Side-chain edits in a minibinder designed against LpoB

The target was the bacterial penicillin-binding protein activator LpoB, with the sequence: MKTLLTTLALVATLTMLNGCGGPKAFTKGEYDDPTRVELLDDKFNESDMQQMADTTIKAMAACGYIAKAEKPPIVIVERVQNRTQEHIDTVSMTDMIRTALIKTGKVRFVNKEERGTVDEEMDYQHQGEDEDDHAVKARKVKQSSAKRKGHQTGADYILSGALATNIQEVGDDKFIYYKLTMNLTSMETTTIDCTEEKQVRKKYKKRSIGL

The starting minibinder had the sequence: MIKYPEGFELIKAFKPDENELVFIFKDENGDEWIVFYDKETEIVAVNYKGDPDSDEDDMPDFDDFVSDEDVKEYFKL

This is the structural model for those sequences.
Amino acid sequence: MKTLLTTLALVATLTMLNGCGGPKAFTKGEYDDPTRVELLDDKFNESDMQQMADTTIKAMAACGYIAKAEKPPIVIVERVQNRTQEHIDTVSMTDMIRTALIKTGKVRFVNKEERGTVDEEMDYQHQGEDEDDHAVKARKVKQSSAKRKGHQTGADYILSGALATNIQEVGDDKFIYYKLTMNLTSMETTTIDCTEEKQVRKKYKKRSIGL
Amino acid sequence: MIKYPEGFELIKAFKPDENELVFIFKDENGDEWIVFYDKETEIVAVNYKGDPDSDEDDMPDFDDFVSDEDVKEYFKL
């Protein structure tokens, strides 16, 4: 059966790894994973940004206030605060967080930039509803076709975050921490209903091996 | 015999280019550790991308994962 064959292959693989002298895994195509090279940078890079966004949002989506909601809550995502000494593309990081959150399928978004446009259209549709003593007014929009105010969906939560770093140099070693903290704050209660925190740790040093 | 830190398993070793060598380990929690050497810049690095359960002072060093002999062997290949 296919399931038994898959299980046997997995066990055999594990046995080889547990064998005497543990083989040094040198994979054919030794230049076939260039995305790992970005880890050489002693700065916060796009790979770190994407990984932190994905892991933090995966954890956030499991929060009961999101995962157990009767309907997907409506979330505004604020721009990530940069509390590091580095130039960080916080717009890009915020976009990665928003994309990761959309991909969970567990929330709905309010487009903050488009809110003003919707409000202007609603005001236009209702223009001329004010009382006028002298005439049945020619409305700019037929009353029966105007959208009712108050049908816009308000946000349930604000998702906010901050990226912090701590850089320590001790002797030949350089330690770098990046910490992303994300808070989900209820618009109704102003309480922090979910919080998630992820780190990336990097350790660098100068080392001559004499090659 | 070469020893990794207790509880670590080497998953993959490769050269992104002629100057760089990368080792990927997993610890007991399944968290990934990326261990790197660049012979041109002479920088070694250890990058941890898991949950922060441990004190930063306990982070394994490059020398805890691989020896000079390991690096020389992999570059000759």

All structures and outcomes described here were computed by a structure prediction model rather than measured, and real binding may differ.

The first variant changed the binder from F to Y at position 36, A to S at position 45, N to I at position 47 and K to E at position 72. It scored far below the starting design. Originally, strand residues F36, A45 and N47 had rested against target L40, Y204 and K202, respectively, and helix residue K72 against target I209 and L211. The variant could not be placed reliably, so the loss could not be traced to any one contact.

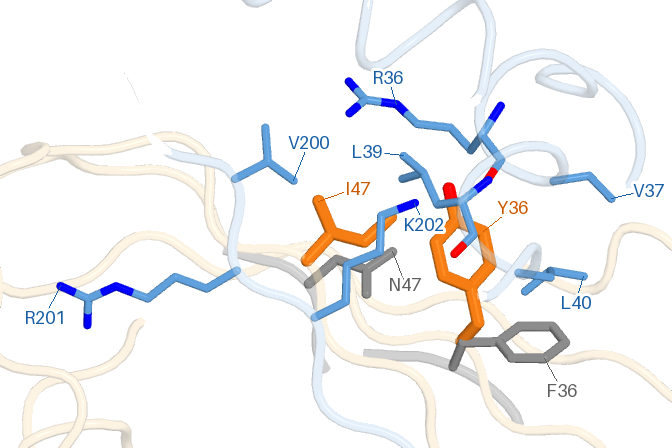
N to I at position 47 and F to Y at position 36, overlaid on the earlier pose, with old side chains gray, new ones orange and target residues, including L39, L40 and K202, blue. Each close-up shows one of several predicted models, with close polar atoms joined by dashes; a bond that most other predictions lack is treated as absent in the text.

With D to L at position 63 and D to V at position 68, the modelled interface deteriorated sharply. Binder loop residue D63 had formed salt bridges with target K205 and R207, and helix residue D68 with R207. No dependable pose emerged, but hydrophobic side chains cannot offset these positive charges, which may explain the loss.

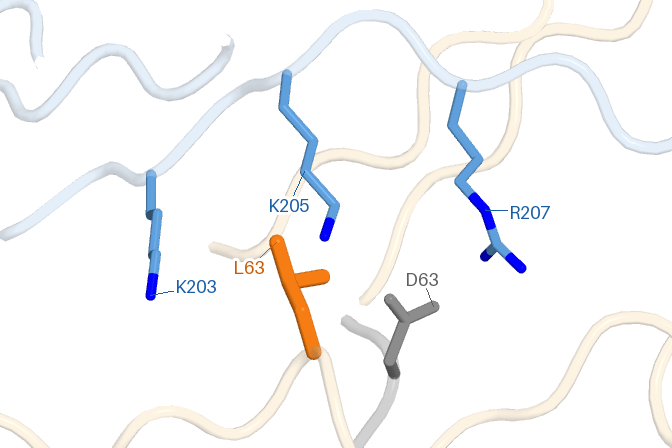
D to L at position 63, overlaid on the earlier pose near target K205 and R207.

A variant combining D to N at position 17, E to R at position 20, E to D at position 56 and F to V at position 62 scored below the starting design. The original residues had at most grazed the target, and the new placement was uncertain, so the contacts offered no explanation.

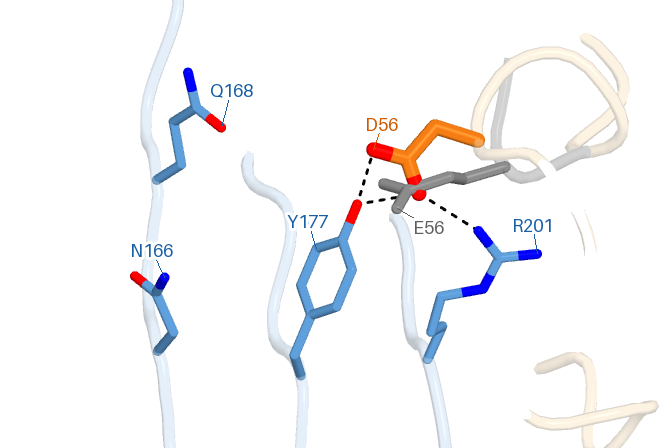
E to D at position 56, with target Y177 and R201.

Editing E to F at position 18 and I to D at position 43 made the modelled interface deteriorate greatly, leaving no reliable pose. Binder E18 had lacked a steady partner, whereas I43, in the fourth strand, had lain against target K206. Aspartate may have been a poor substitute for packing along the hydrocarbon part of that lysine, although neither edit was tested alone.

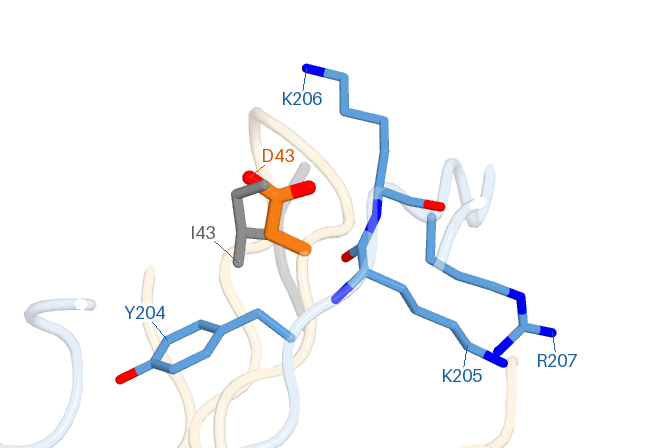
I to D at position 43, overlaid on the earlier pose beside target Y204 and K206.

The edits M to G at position 1 and Y to F at position 74 scored about level with the starting design. Position 1 had no steady contact in either form. In the binder's helix, F74 lost the contact Y74 had made with target F26, and the pose shifted, suggesting that this contact was dispensable.

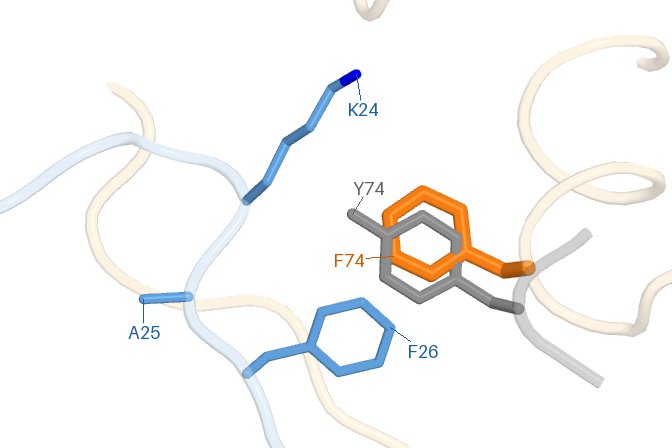
Y to F at position 74, with target K24, A25 and F26.

Next came D to G at position 51 and D to L at position 68, which scored below the starting design. The edits removed the binder's salt-bridge partners for target K198 and R207, respectively. Lost charge pairing was again a plausible cause, though the new pose was too uncertain to interpret.

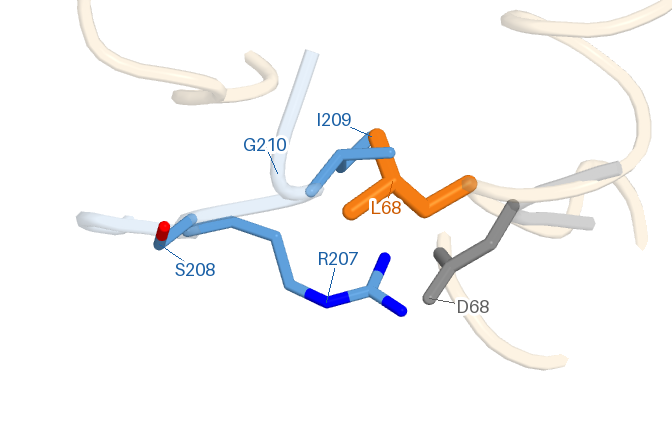
D to L at position 68, overlaid on the earlier pose near target R207 and I209.

With E to K at position 20 and N to I at position 47, the modelled interface improved greatly, and this variant became the best design so far. Binder position 20 only brushed the target before and after. In the fourth strand, I47 gave up the asparagine's hydrogen bond to the backbone of target L39 but stayed against K202, while binder L77 gained contact with target F26. Isoleucine may have suited the nonpolar stem of K202. However, it had also been present in the first variant, so neither edit could take sole credit. Both were carried forward.

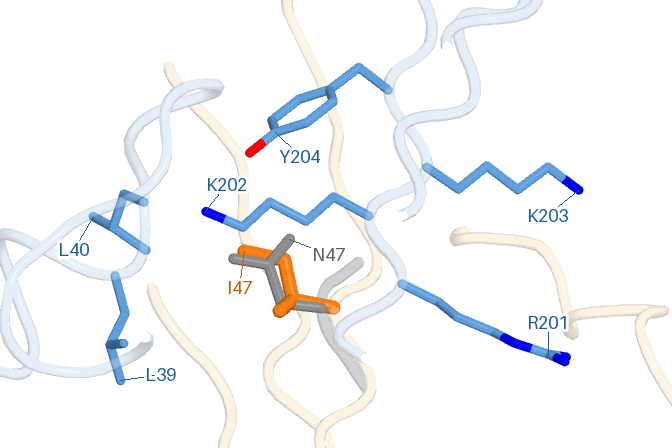
N to I at position 47, with target L39, K202 and Y204.

Adding I to Y at position 24 and E to D at position 32 left the modelled interface about as good as that of the best design so far. Binder Y24 gained a hydrogen bond and packing with target R36, while the shorter acid at binder position 32 lost its salt bridge to that arginine. The effects may have cancelled, and neither edit was kept.

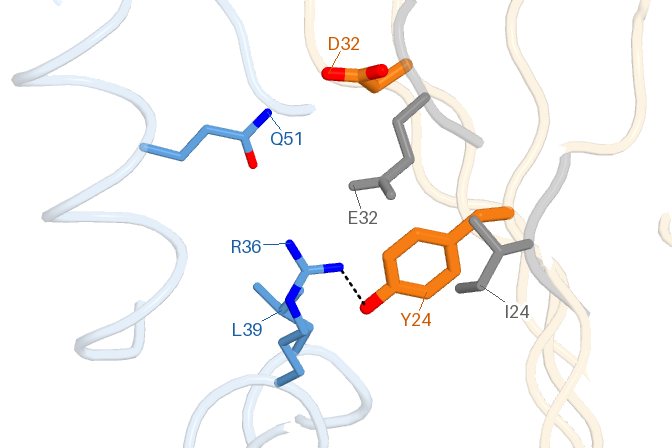
I to Y at position 24 and E to D at position 32, with target R36 and Q51.

The variant with I to K at position 34 and E to D at position 73 scored far below the best design so far. Position 73 had no lasting contact in either form. In the third strand, K34 lost the isoleucine's packing against target L39, and the binder's salt bridges to target D48 and K198 disappeared. A long, charged side chain probably fitted poorly beside the leucine.

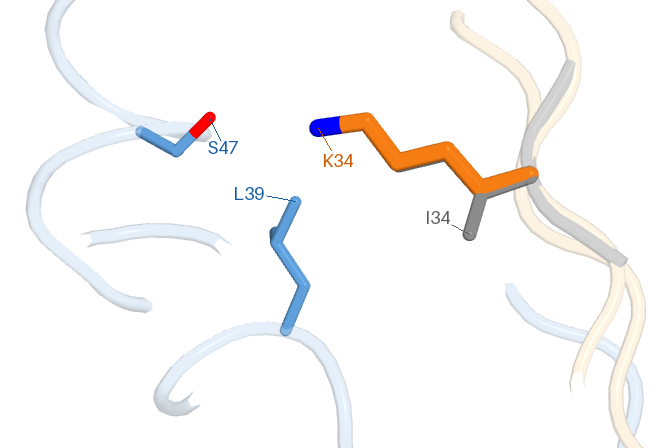
I to K at position 34 near target L39 and S47, with the old binder overlaid on the new pose.

After F to Y at position 62 and D to Q at position 68, the modelled interface deteriorated. Either ring at position 62 merely skimmed target I209. Binder Q68 still lay against I209 but, being neutral, lost the salt bridge to target R207, again suggesting that the charge mattered here.

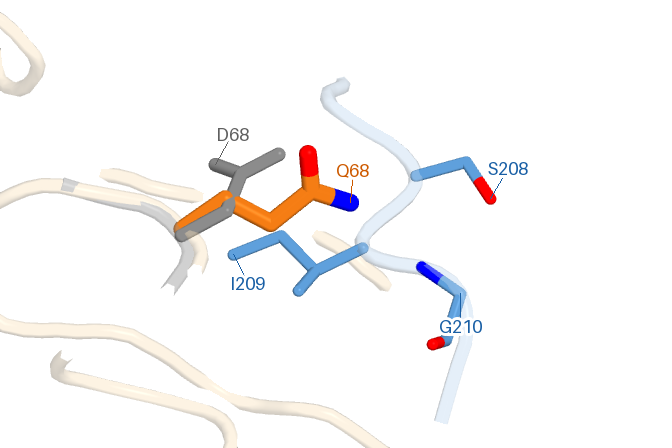
D to Q at position 68 near target I209, with the old binder overlaid on the new pose.

Changing A to V at position 13 and V to W at position 44 made little difference to the score, and the edits were not retained. Binder V13 lost the alanine's backbone hydrogen bonds with target A25 and T27. Binder W44 preserved the backbone pairing with target K205 and the packing against R207, which may be why its bulk was tolerated.

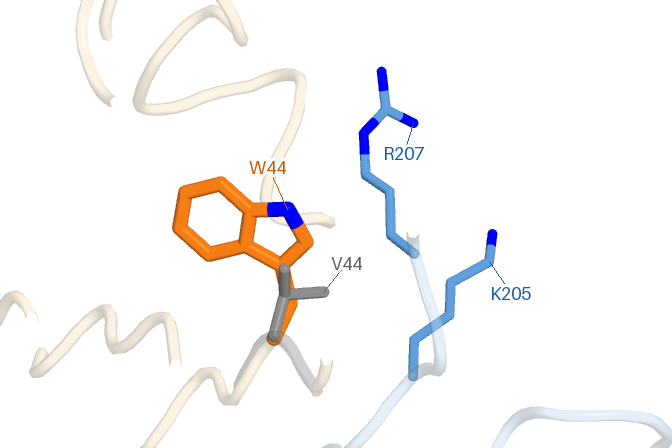
V to W at position 44 near target K205 and R207, with the old binder overlaid on the new pose.

Another variant combined I to N at position 34, F to A at position 36, Y to D at position 48 and S to D at position 54. It scored above the best design so far and replaced it. Binder D48 kept the fourth strand's backbone pairing with target R201 and added a salt bridge to its side chain. Binder N34 and A36 still met target L39 and L40, respectively, although the alanine no longer reached target Y204, and position 54 remained without a steady partner. The new charge pair was a plausible contributor, but it was not isolated.

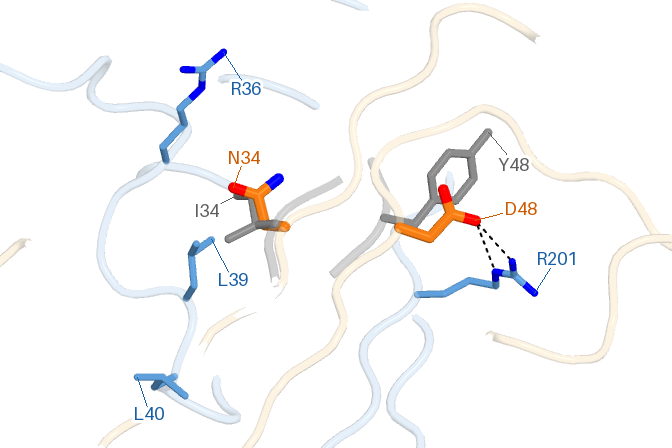
Y to D at position 48 and I to N at position 34, with target R36, L39 and R201.

The modelled interface deteriorated with N to Q at position 34, E to P at position 56, M to I at position 59 and L to Q at position 77. The first three positions kept their contacts. At the binder's C terminus, polar Q77 lost the leucine's packing against target P23 and F26, and binder L10 and A13 lost contacts with the same loop. Release of that loop may have contributed.

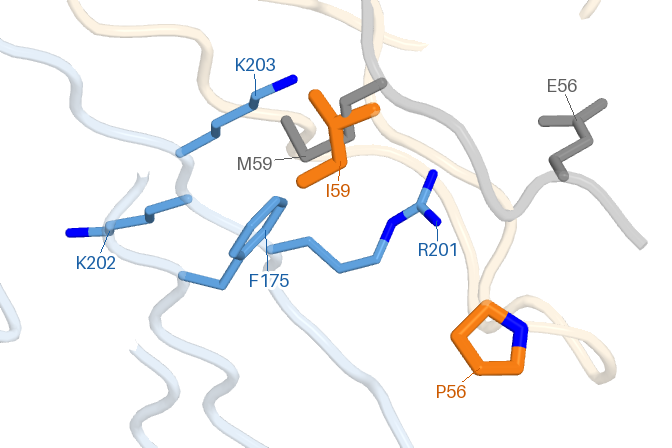
M to I at position 59 and E to P at position 56, with target R201 and K203.

With K to Y at position 49 and Y to F at position 74, the modelled interface improved, giving a new best design so far. Just beyond the fourth strand, Y49 retained contact with target Q51 and K198, added packing against target D48 and V200, and hydrogen-bonded to that aspartate. Binder F74 met target K28 in place of P23, K24 and F26, while binder K15 gained backbone pairing with target E30 and D32. Since the edit at position 74 had earlier appeared in a neutral variant, the ring and hydroxyl of Y49 were the likelier source of the gain, though this was not tested separately.

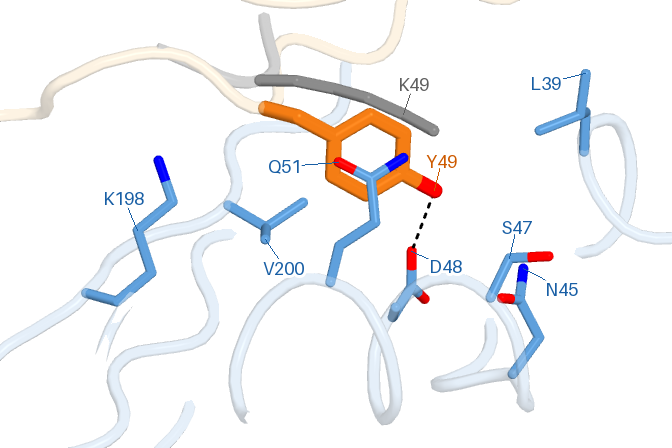
K to Y at position 49, with target D48, Q51, K198 and V200.

The pair W to Y at position 33 and F to Y at position 74 scored on a par with the best design so far and was set aside. Position 33 lost only a glancing contact with target R201. Binder Y74 returned to target P23, K24 and F26, while binder K15 lost its pairing with target E30. This target loop apparently allowed alternative arrangements of similar merit.

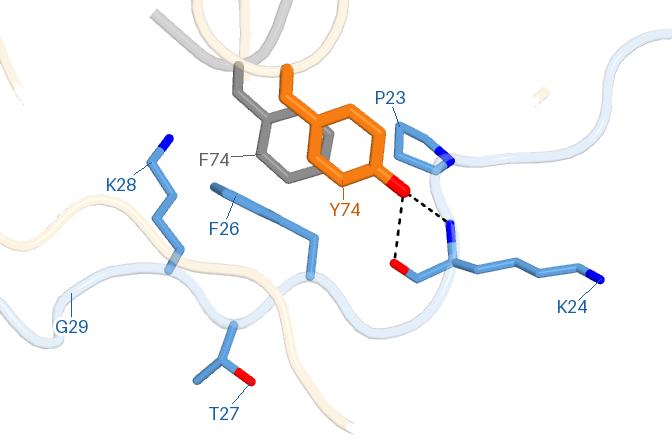
F to Y at position 74, with target P23, K24, F26 and K28.

A variant with I to M at position 47 and M to P at position 59 scored below the best design so far. Binder M47 kept the contacts with target L39 and K202. In the binder's loop, however, M59 had stretched across target R201, K202 and K203, and P59 reached only R201. The short, rigid proline may have covered this strand less well, though a cost from M47 could not be excluded.

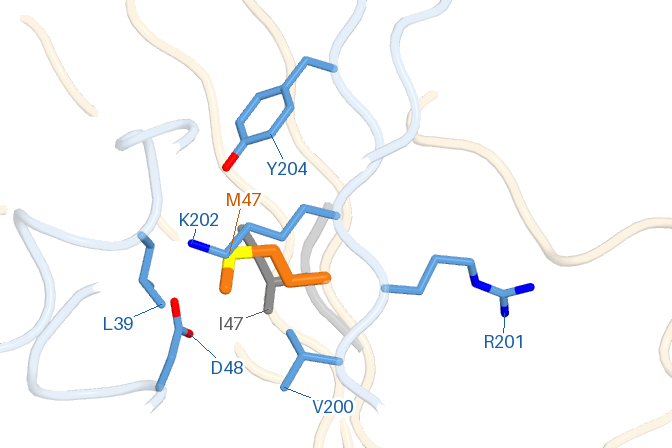
I to M at position 47, with target L39, V200 and K202.

Following D to W at position 61 and D to P at position 63, the modelled interface deteriorated severely. Binder W61 lay against target K203 and K205 without the aspartate's salt bridges, and P63 lost the bridge to target R207. Added packing and relief from the like charge of target D173 apparently did not compensate.

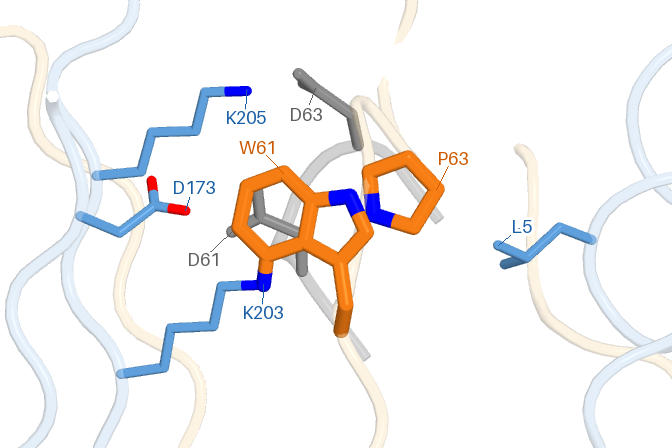
D to W at position 61 and D to P at position 63 near target D173, K203 and K205, with the old binder overlaid on the new pose.

Together, A to L at position 13, D to S at position 38, I to V at position 47 and F to I at position 74 left the score essentially unchanged and were not adopted. Binder L13 and I74 both settled against target F26, and binder S38 stayed on target L40. Binder V47 maintained the contacts with target L39 and K202, suggesting that a smaller branched side chain sufficed.

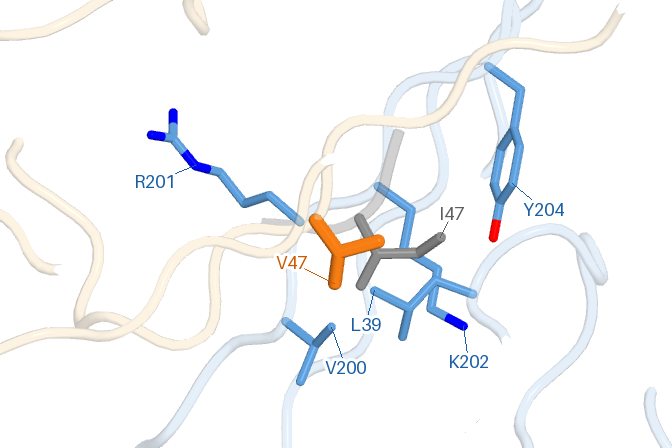
I to V at position 47, with target L39, K202 and Y204.

The best design overall scored far above the starting design and had a confidently predicted interface. It carried the new residues K20, N34, A36, I47, D48, Y49, D54 and F74, and its sequence was: MIKYPEGFELIKAFKPDENKLVFIFKDENGDEWNVAYDKETEIVAVIDYGDPDDDEDDMPDFDDFVSDEDVKEFFKL

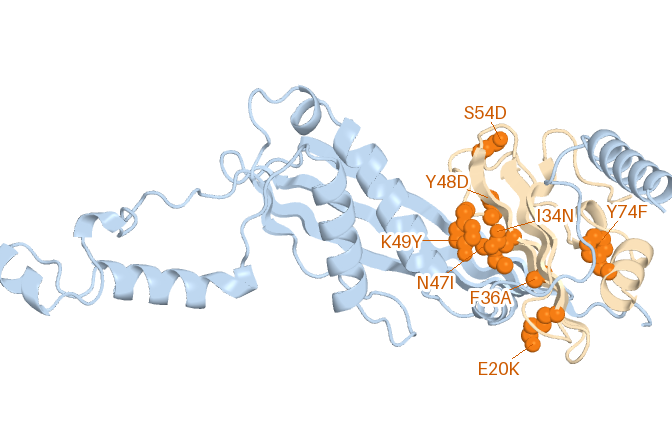
The final complex, with the target pale blue, the binder pale orange and side chains that differ from the start as orange spheres.

The predictions favored a binder whose fourth strand paired, through the backbone at positions 42, 44, 46 and 48, with the basic target segment from R201 to R207. Acidic side chains at binder positions 48, 61, 63 and 68 complemented that segment's charges. The preferred designs also had a branched hydrophobic residue at position 47 against target L39 and K202, tyrosine at position 49 against target D48, Q51 and V200, and methionine at position 59 across the target strand. On the flanks, binder Y37, V71 and F75 covered the hydrophobic target tail at I209 and L211, and binder E32 paired with target R36. Position 74 tolerated several aromatic or aliphatic side chains.

Although the edits were always tested in groups, the predictions weighed most consistently against removing the acids at binder positions 63 and 68. They also disfavored variants with a charge at position 34 or 43, proline at position 59, tryptophan at position 61 or glutamine at position 77.